Student: What surface of the target does the binder cover?

Tutor: A patch of loops and short strands, where leucine, isoleucine and proline side chains lie near exposed backbone and a lysine-bearing loop. Two binder helices rest against it.

Student: The target is a DUF2513 domain-containing protein from the Rhizobium/Agrobacterium group: MTRDMALVRELLLRLETTEIDGPGGLLLTGSSPEVAVEGYRDDVIHYHLHLLDDAGFLMPLRIKKQPSISVTFRGLSWSGHEFLDSVRRKDVWDHTNAILKKAGGGTFEIAKAVAVAYISEQLSSQFGIALKK

The starting binder is a 67-residue minibinder: VSLTEILIEAFEAIYEKLRALLERVLRELREVDRRGGDERRARFLRRLANAIHRRIYFVDRAIDELQ

Predicted structure:
Amino acid sequence: MTRDMALVRELLLRLETTEIDGPGGLLLTGSSPEVAVEGYRDDVIHYHLHLLDDAGFLMPLRIKKQPSISVTFRGLSWSGHEFLDSVRRKDVWDHTNAILKKAGGGTFEIAKAVAVAYISEQLSSQFGIALKK
Amino acid sequence: VSLTEILIEAFEAIYEKLRALLERVLRELREVDRRGGDERRARFLRRLANAIHRRIYFVDRAIDELQ
């Protein structure tokens, strides 16, 4: 199953505002309404929830021996927030995604770097500010 | 064998039973979602799964506190 960076962004946007009831967090599957994304099958969403967890974008879970067919959501991790913030704006995301597709894909680190570079160029152009990398 | 060890073993047994129940509930939820058209049952199973998960969390914390 191919990693879809557009779905990753959409999931992070939805998860940022997902309410958590209690210290154990929310149990999510690919069919959970909190992570429903139009045009994506439940199995694709399930796969990407595990990718987010594997990437460290979700707060670590301390429960031993979690059932493998679900993901426990306790909030976005710091790195999850940072990545989402870098690609949150639609224009930044459209630019970043177009570059990644032309390059044949990319990592989260590359996507963030492309987004930051675009924002820096906009700031330099709009306000005459030269931002160092 | 200490009282603490007896309690840990009891909680671990409860933990494993809850885990097995949760896995069955999630498996049924996946089947209901795959078929589609029964949103009331899917909603019930999601609520049940989360209720079981909350109990698993507290049992896990109890075991952790005893160790």
């Amino acid at each position: 199953m191919t990693r879809d960076m557009a779905l990753v962004r959409e999931l992070l946007l939805r998860l940022e505002t997902t309410e958590i009831d209690g210290p154990g967090g929310l149990l999510l599957t690919g069919s959970s309404p909190e992570v429903a994304v139009e045009g994506y099958r439940d199995d694709v969403i399930h796969y990407h929830l595990h990718l987010l967890d594997d990437a460290g974008f979700l707060m670590p879970l301390r429960i031993k021996k979690q059932p493998s067919i679900s993901v426990t959501f306790r909030g976005l991790s710091w790195s999850g927030h940072e990545f989402l913030d870098s690609v949150r704006r639609k224009d930044v995301w459209d630019h970043t995604n177009a570059i990644l597709k032309k390059a044949g894909g990319g990592t989260f680190e590359i996507a963030k770097a492309v987004a930051v570079a675009y924002i820096s160029e906009q700031l330099s152009s709009q306000f005459g500010i030269a931002l160092k990398k | 064998v200490s009282l603490t060890e007896i309690l840990i073993e009891a909680f671990e047994a409860i933990y494993e039973k809850l885990r097995a129940l949760l896995e069955r509930v999630l498996r049924e939820l996946r089947e209901v979602d795959r078929r589609g058209g029964d949103e009331r049952r899917a909603r019930f199973l999601r609520r049940l799964a989360n209720a079981i998960h909350r109990r698993i969390y507290f049992v896990d914390r109890a075991i952790d506190e005893l160790q």

How certain are the effects of changing it?

Tutor: Every structure and outcome here is a model's prediction, plausible but never measured. Each design alters the current lead, initially the starting binder, and is compared with it.

Student: What does phenylalanine in place of the binder's Leu26 do?

Tutor: It is expected to reduce affinity. Leucine nestles against the target's Leu27, Pro67 and Ile69. The ring reaches Thr29 and Ser70 but leaves Pro67, as does the binder's Glu23, suggesting a poorer fit.

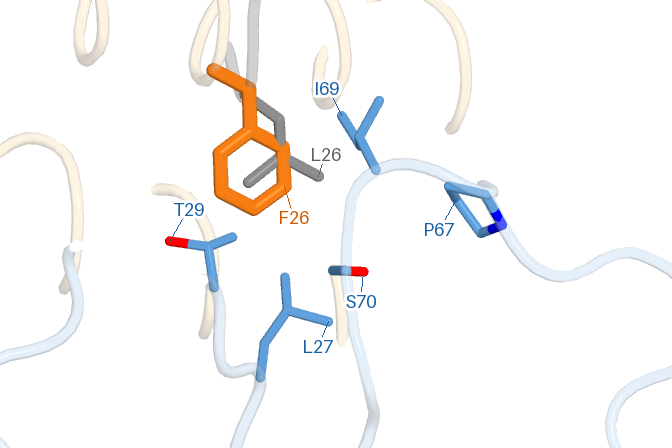
Phenylalanine (orange) replaces binder Leu26 (gray), with the target's Leu27, Pro67 and Ile69 among the residues in blue. Only one of the repeated predictions is pictured each time, with dashes for its possible hydrogen bonds; the text counts only contacts that most of the models share.

Student: And tryptophan in place of His53?

Tutor: It scores about level, so histidine stays. Both hydrogen-bond to the target's Gly24 backbone and touch its Leu27 and Thr72. Tryptophan also reaches Leu61 and Ile63, but the binder's first helix loses contacts with the target's Lys65 and Pro67, perhaps cancelling the gain.

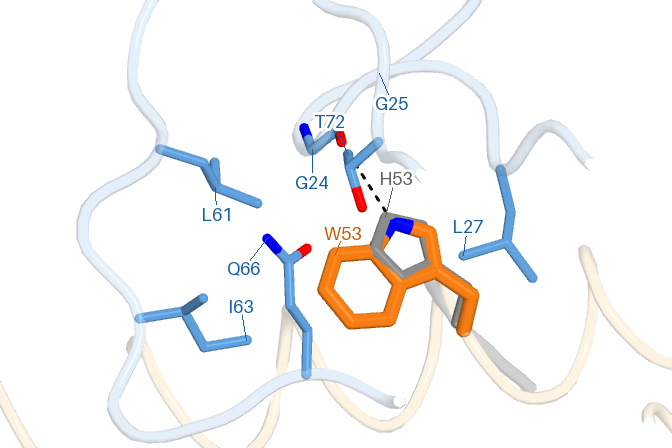
Tryptophan replaces His53 near target Gly24, Leu27, Leu61 and Ile63.

Student: Lysine in place of Glu16, with aspartate in place of Leu29?

Tutor: The pair is expected to hurt. Glu16's salt bridge to the target's Lys65 disappears. Where Leu29 only grazes the target, aspartate hydrogen-bonds to its Ser31, while the binder's Asp33 loses that bond. Either substitution could be responsible.

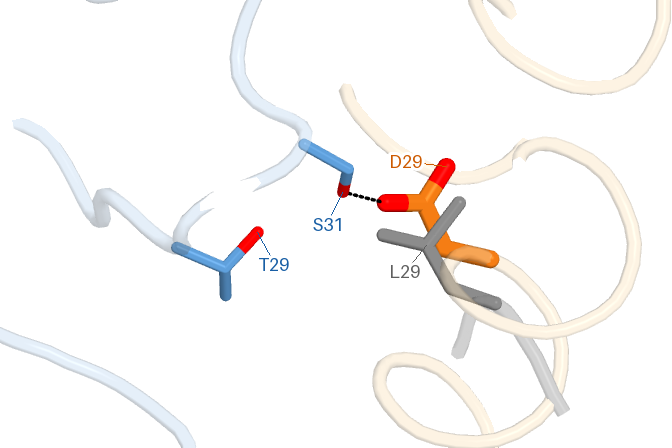
Aspartate replaces Leu29 beside target Thr29 and Ser31.

Student: What about leucine in place of His53?

Tutor: Predicted affinity hardly moves, and the lead stands. Leucine gives up the hydrogen bond to the target's Gly24 but adds Leu61, while the binder's Glu23 bonds to target Ser68. The Gly24 bond seems replaceable.

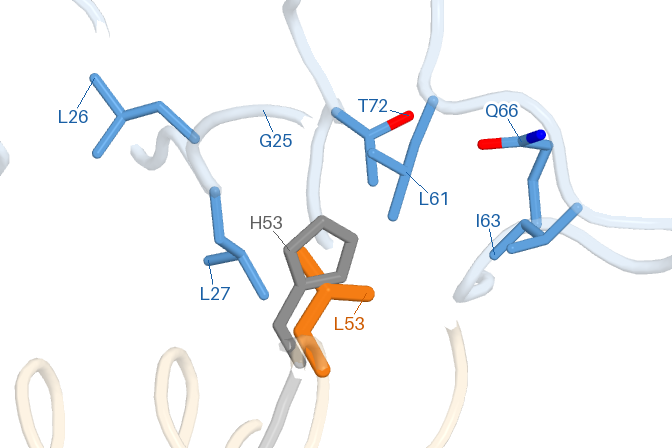
Leucine replaces His53 near target Leu27, Leu61 and Thr72.

Student: Phenylalanine in place of Tyr15, and arginine in place of Lys17?

Tutor: This design scores about the same and is set aside. Without tyrosine's hydroxyl, the hydrogen bonds to the target's Lys64 and Lys65 backbone vanish, but the ring lies against Ile63 and Lys64. Neither residue at binder position 17 engages the target consistently.

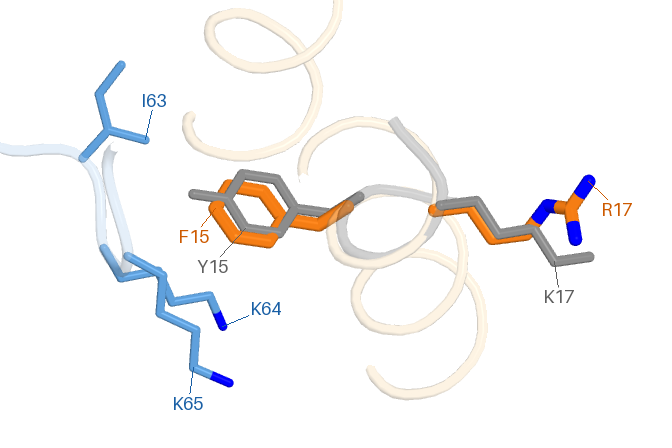
Phenylalanine replaces Tyr15 and arginine replaces Lys17, shown with target Ile63, Lys64 and Lys65.

Student: Glutamine in place of Tyr15, plus lysine in place of His53?

Tutor: That scores below the current lead. The model cannot place this binder reliably, so its contacts are unknown. Exchanging both rings for flexible polar chains plausibly weakens the nonpolar fit.

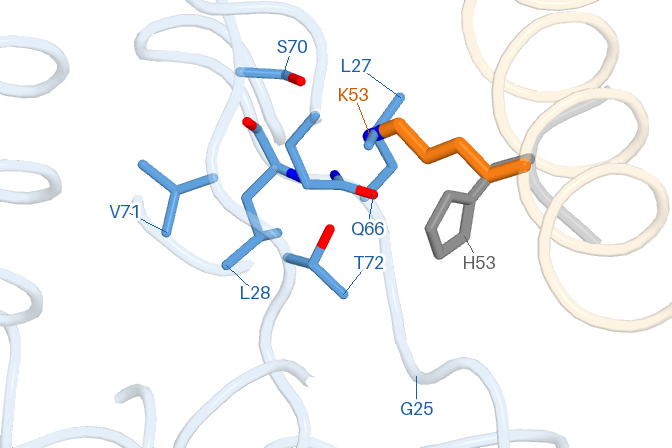
Lysine replaces His53, overlaid on the earlier pose near target Leu27, Gln66 and Thr72.

Student: Phenylalanine in place of Arg19, with glutamine in place of Arg30?

Tutor: Together they are expected to enhance affinity, and this becomes the current lead. Arg19 touches the target's Lys65 and bonds to its backbone. Phenylalanine instead spreads across Lys65, Gln66 and Pro67, and removes a positive charge beside a lysine. Binder position 30 makes no lasting contact, so the ring is the likelier cause, though it is not tested alone.

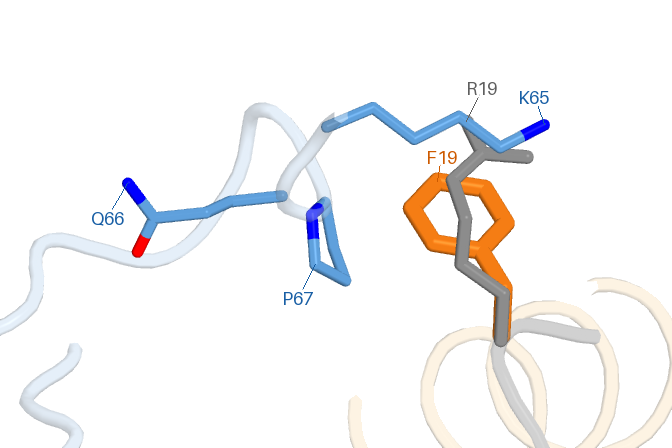
Phenylalanine replaces Arg19 beside target Lys65, Gln66 and Pro67.

Student: Serine in place of Glu16?

Tutor: No real difference is predicted, and glutamate stays. Serine loses the salt bridge to the target's Lys65, so that bridge seems worth little, perhaps because water competes for exposed charges.

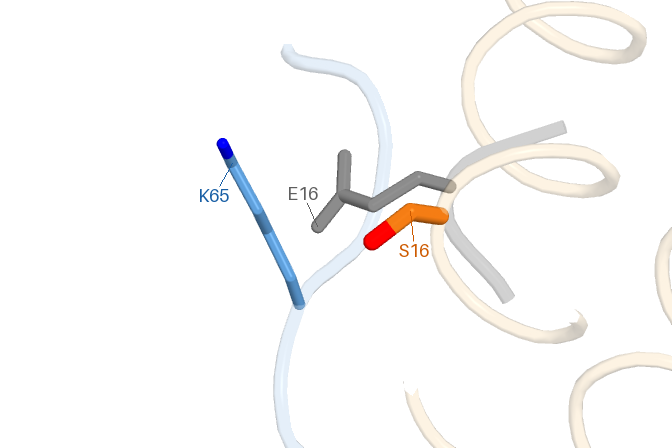
Serine replaces Glu16 near target Lys65.

Student: Leucine in place of Ala49?

Tutor: It is expected to hurt. Alanine just brushes the target's Leu27. Leucine presses against it, but the binder's Leu26 loses its own contact there, which suggests crowding.

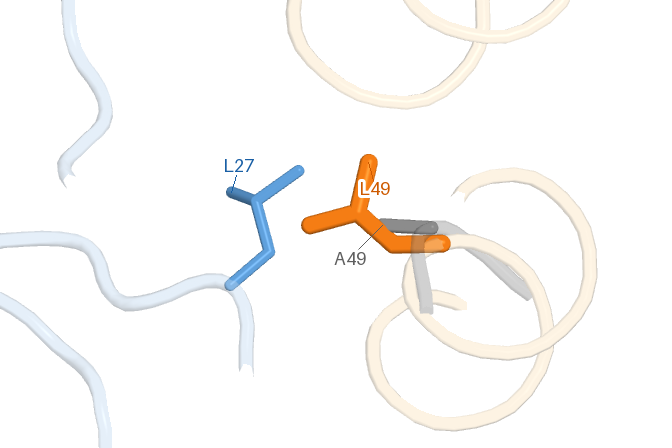
Leucine replaces Ala49 next to target Leu27.

Student: Phenylalanine in place of Leu29, and histidine in place of Asn50?

Tutor: The design scores far below the current lead. Position 29 still only skims the target. Histidine keeps asparagine's hydrogen bond to the target's Leu27 backbone and adds the neighboring leucine, but the binder's Tyr15, Leu26 and Asp33 each lose contact with a partner. The added bulk may shift the helices.

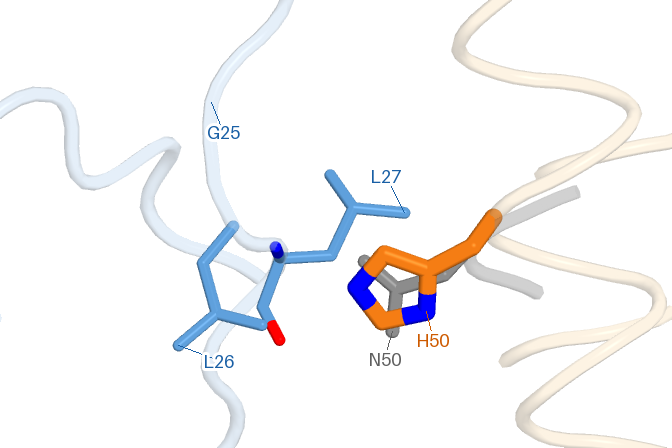
Histidine replaces Asn50 beside target Gly25, Leu26 and Leu27.

Student: Aspartate in place of Glu12, with valine in place of Ala49?

Tutor: Predicted affinity is essentially unchanged, so neither is kept. Either acid pairs with the target's Lys64. Valine meets the target's Leu27 without dislodging the binder's Leu26, perhaps because it is smaller than leucine.

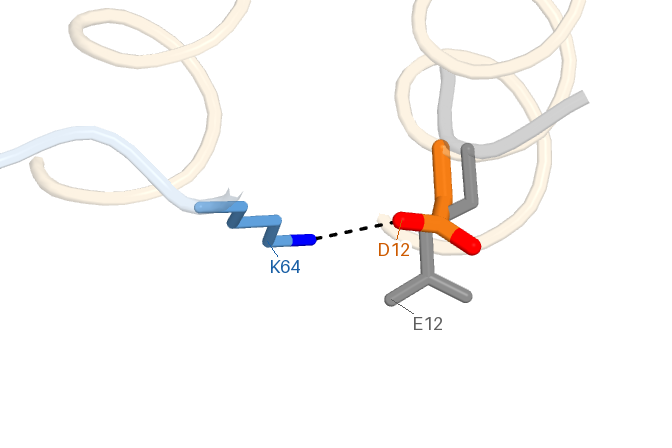
Aspartate replaces Glu12 near target Lys64.

Student: Glutamine in place of both Arg46 and Tyr57?

Tutor: That is expected to reduce affinity sharply, and no trustworthy pose emerges. In the current lead, Arg46 bonds to the target's Ser31 backbone and rests on Pro33, while Tyr57 covers its Pro23, Gly24 and Leu61. At least one probably anchors the second helix.

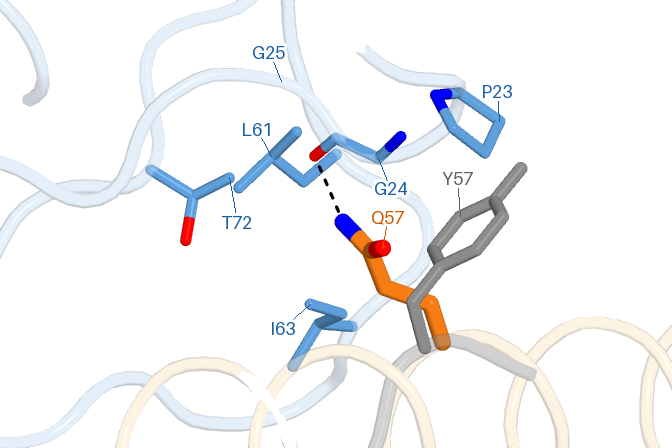
Glutamine replaces Tyr57 near target Pro23, Gly24 and Leu61.

Student: What about phenylalanine in place of Tyr15 by itself?

Tutor: It scores above the current lead and takes over. The ring stays against the target's Lys64 and Lys65, whose long carbon chains offer nonpolar surface. The backbone hydrogen bond goes, while the binder's Glu16 gains a salt bridge to Lys64. The earlier tie includes Arg17 and lacks Phe19 and Gln30, so context may matter.

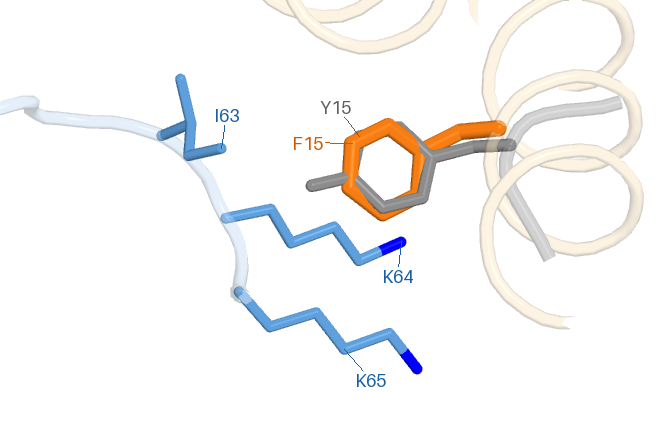
Phenylalanine replaces Tyr15 beside target Ile63, Lys64 and Lys65.

Student: Alanine in place of the binder's Leu26?

Tutor: It is expected to hurt badly. Alanine keeps the target's Ile69 but cannot reach Leu27 or Pro67, probably leaving a gap. With phenylalanine also disfavored, this site appears to need leucine's size and shape.

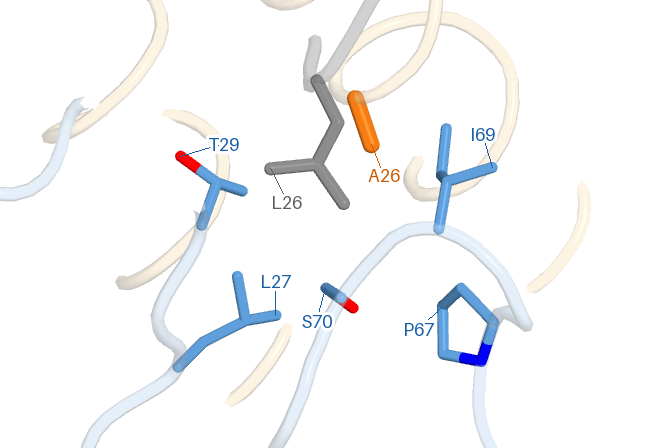
Alanine replaces binder Leu26 near target Leu27, Pro67 and Ile69.

Student: Leucine in place of Phe19, and asparagine in place of Asp60?

Tutor: A large drop in affinity is predicted. Leucine touches the same target residues as the ring. Asparagine abandons the target's Ile63 and Lys64 backbone for the Arg62 backbone, and the binder's Phe15 and Glu16 also lose Lys64. A loosened hold on that loop may explain it, but either substitution could contribute.

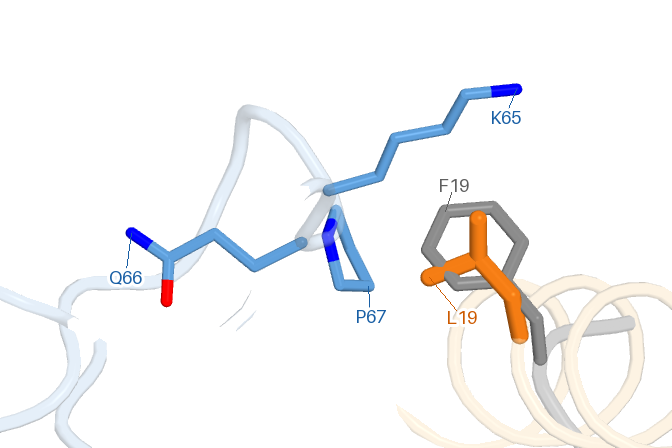
Leucine replaces Phe19 beside target Lys65, Gln66 and Pro67.

Student: Isoleucine in place of Phe19, with proline in place of Asp60?

Tutor: This scores far lower, and the binder's placement is too uncertain to read contacts. Proline tends to disrupt helices, and isoleucine lacks the flat face that covers the target's Lys65 to Pro67, so both are suspects.

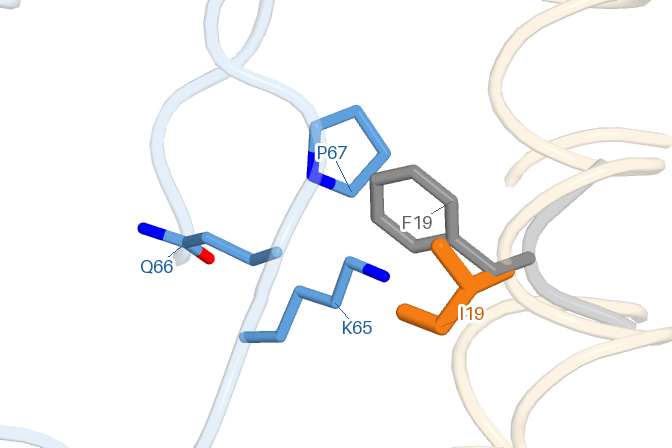
Isoleucine replaces Phe19, shown with target Lys65, Gln66 and Pro67.

Student: Arginine in place of Glu16, and glutamate in place of Asp60?

Tutor: They are expected to reduce affinity greatly. Arginine forfeits the salt bridges to the target's Lys64 and Lys65. Glutamate retains aspartate's contacts, but the binder's Phe15, Tyr57 and Arg61 each lose a partner. Since serine is tolerated at 16, charge repulsion or the longer acid seems likelier than the missing bridges.

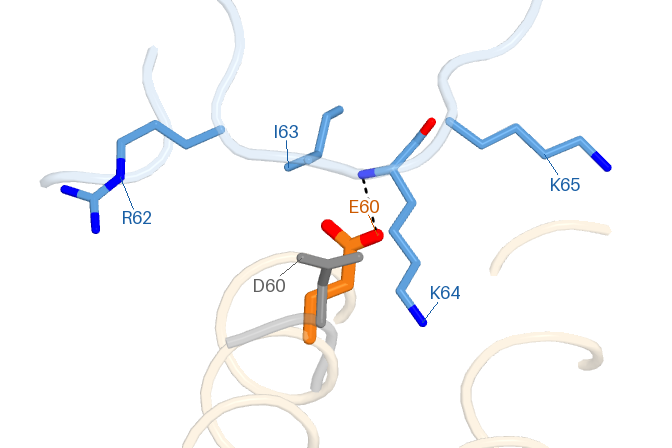
Glutamate replaces Asp60 near target Arg62, Ile63 and Lys64.

Student: What does tryptophan in place of His53 do in the current lead?

Tutor: Here it is expected to help, and it is carried forward. It keeps histidine's contacts, including the bond to the target's Gly24, and extends to Leu61, Ile63, Gln66 and Pro67, though the binder's Leu26 and Asn50 ease away from target Leu27. Its reach is wider than in the starting binder, perhaps because Phe15 and Phe19 settle the loop differently.

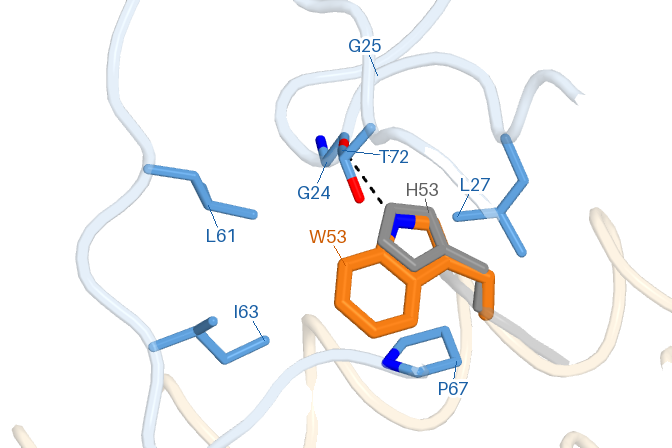
Tryptophan replaces His53 among target Gly24, Leu27, Leu61, Ile63 and Pro67.

Student: Aspartate in place of Glu12, with glutamate in place of Arg27?

Tutor: The pair is expected to enhance affinity and is kept. Glu12 now scarcely reaches the target's Lys64, whereas aspartate forms a salt bridge. Binder position 27 touches the target's Ile69 either way. A more negative binder may suit this basic loop, but neither substitution is isolated.

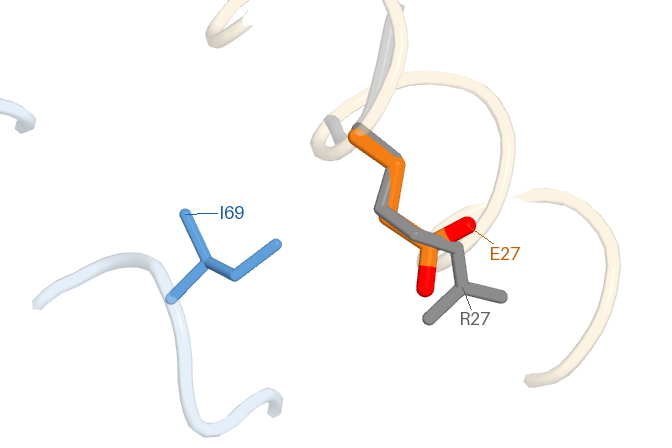
Glutamate replaces binder Arg27 beside target Ile69.

Student: Which design is best overall?

Tutor: That one, which scores far above the start and has a confidently modelled interface. It carries Asp12, Phe15, Phe19, Glu27, Gln30 and Trp53: VSLTEILIEAFDAIFEKLFALLERVLEELQEVDRRGGDERRARFLRRLANAIWRRIYFVDRAIDELQ

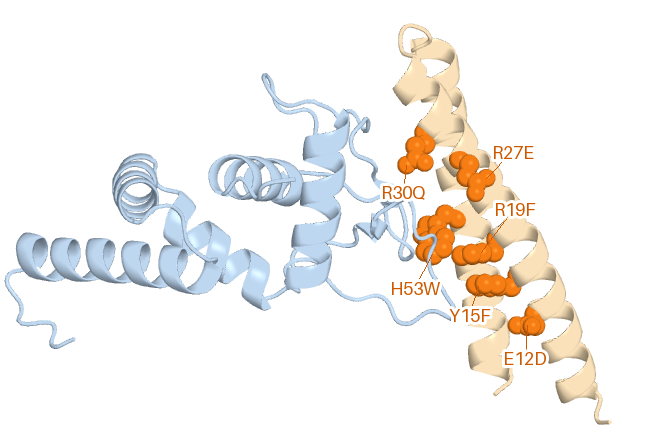
The final complex shows the target in pale blue, the binder in pale orange and the changed side chains as orange spheres.

Student: So what does this target want from a binder?

Tutor: The predictions favor phenylalanines at binder positions 15 and 19 against the target's Lys64 to Pro67 stretch and, alongside them, tryptophan at 53 spanning its Leu27, Leu61 and Ile63. They favor leucine at 26, a small residue at 49, and acids at 12 and 27, which help as a pair. Arg46, Asn50 and Asp60, which bond to the target's backbone, are best kept along with Tyr57, though the evidence comes only from paired substitutions. Avoid shrinking or enlarging position 26 or crowding 49, and be wary of positive charge at 16, facing the target's lysines.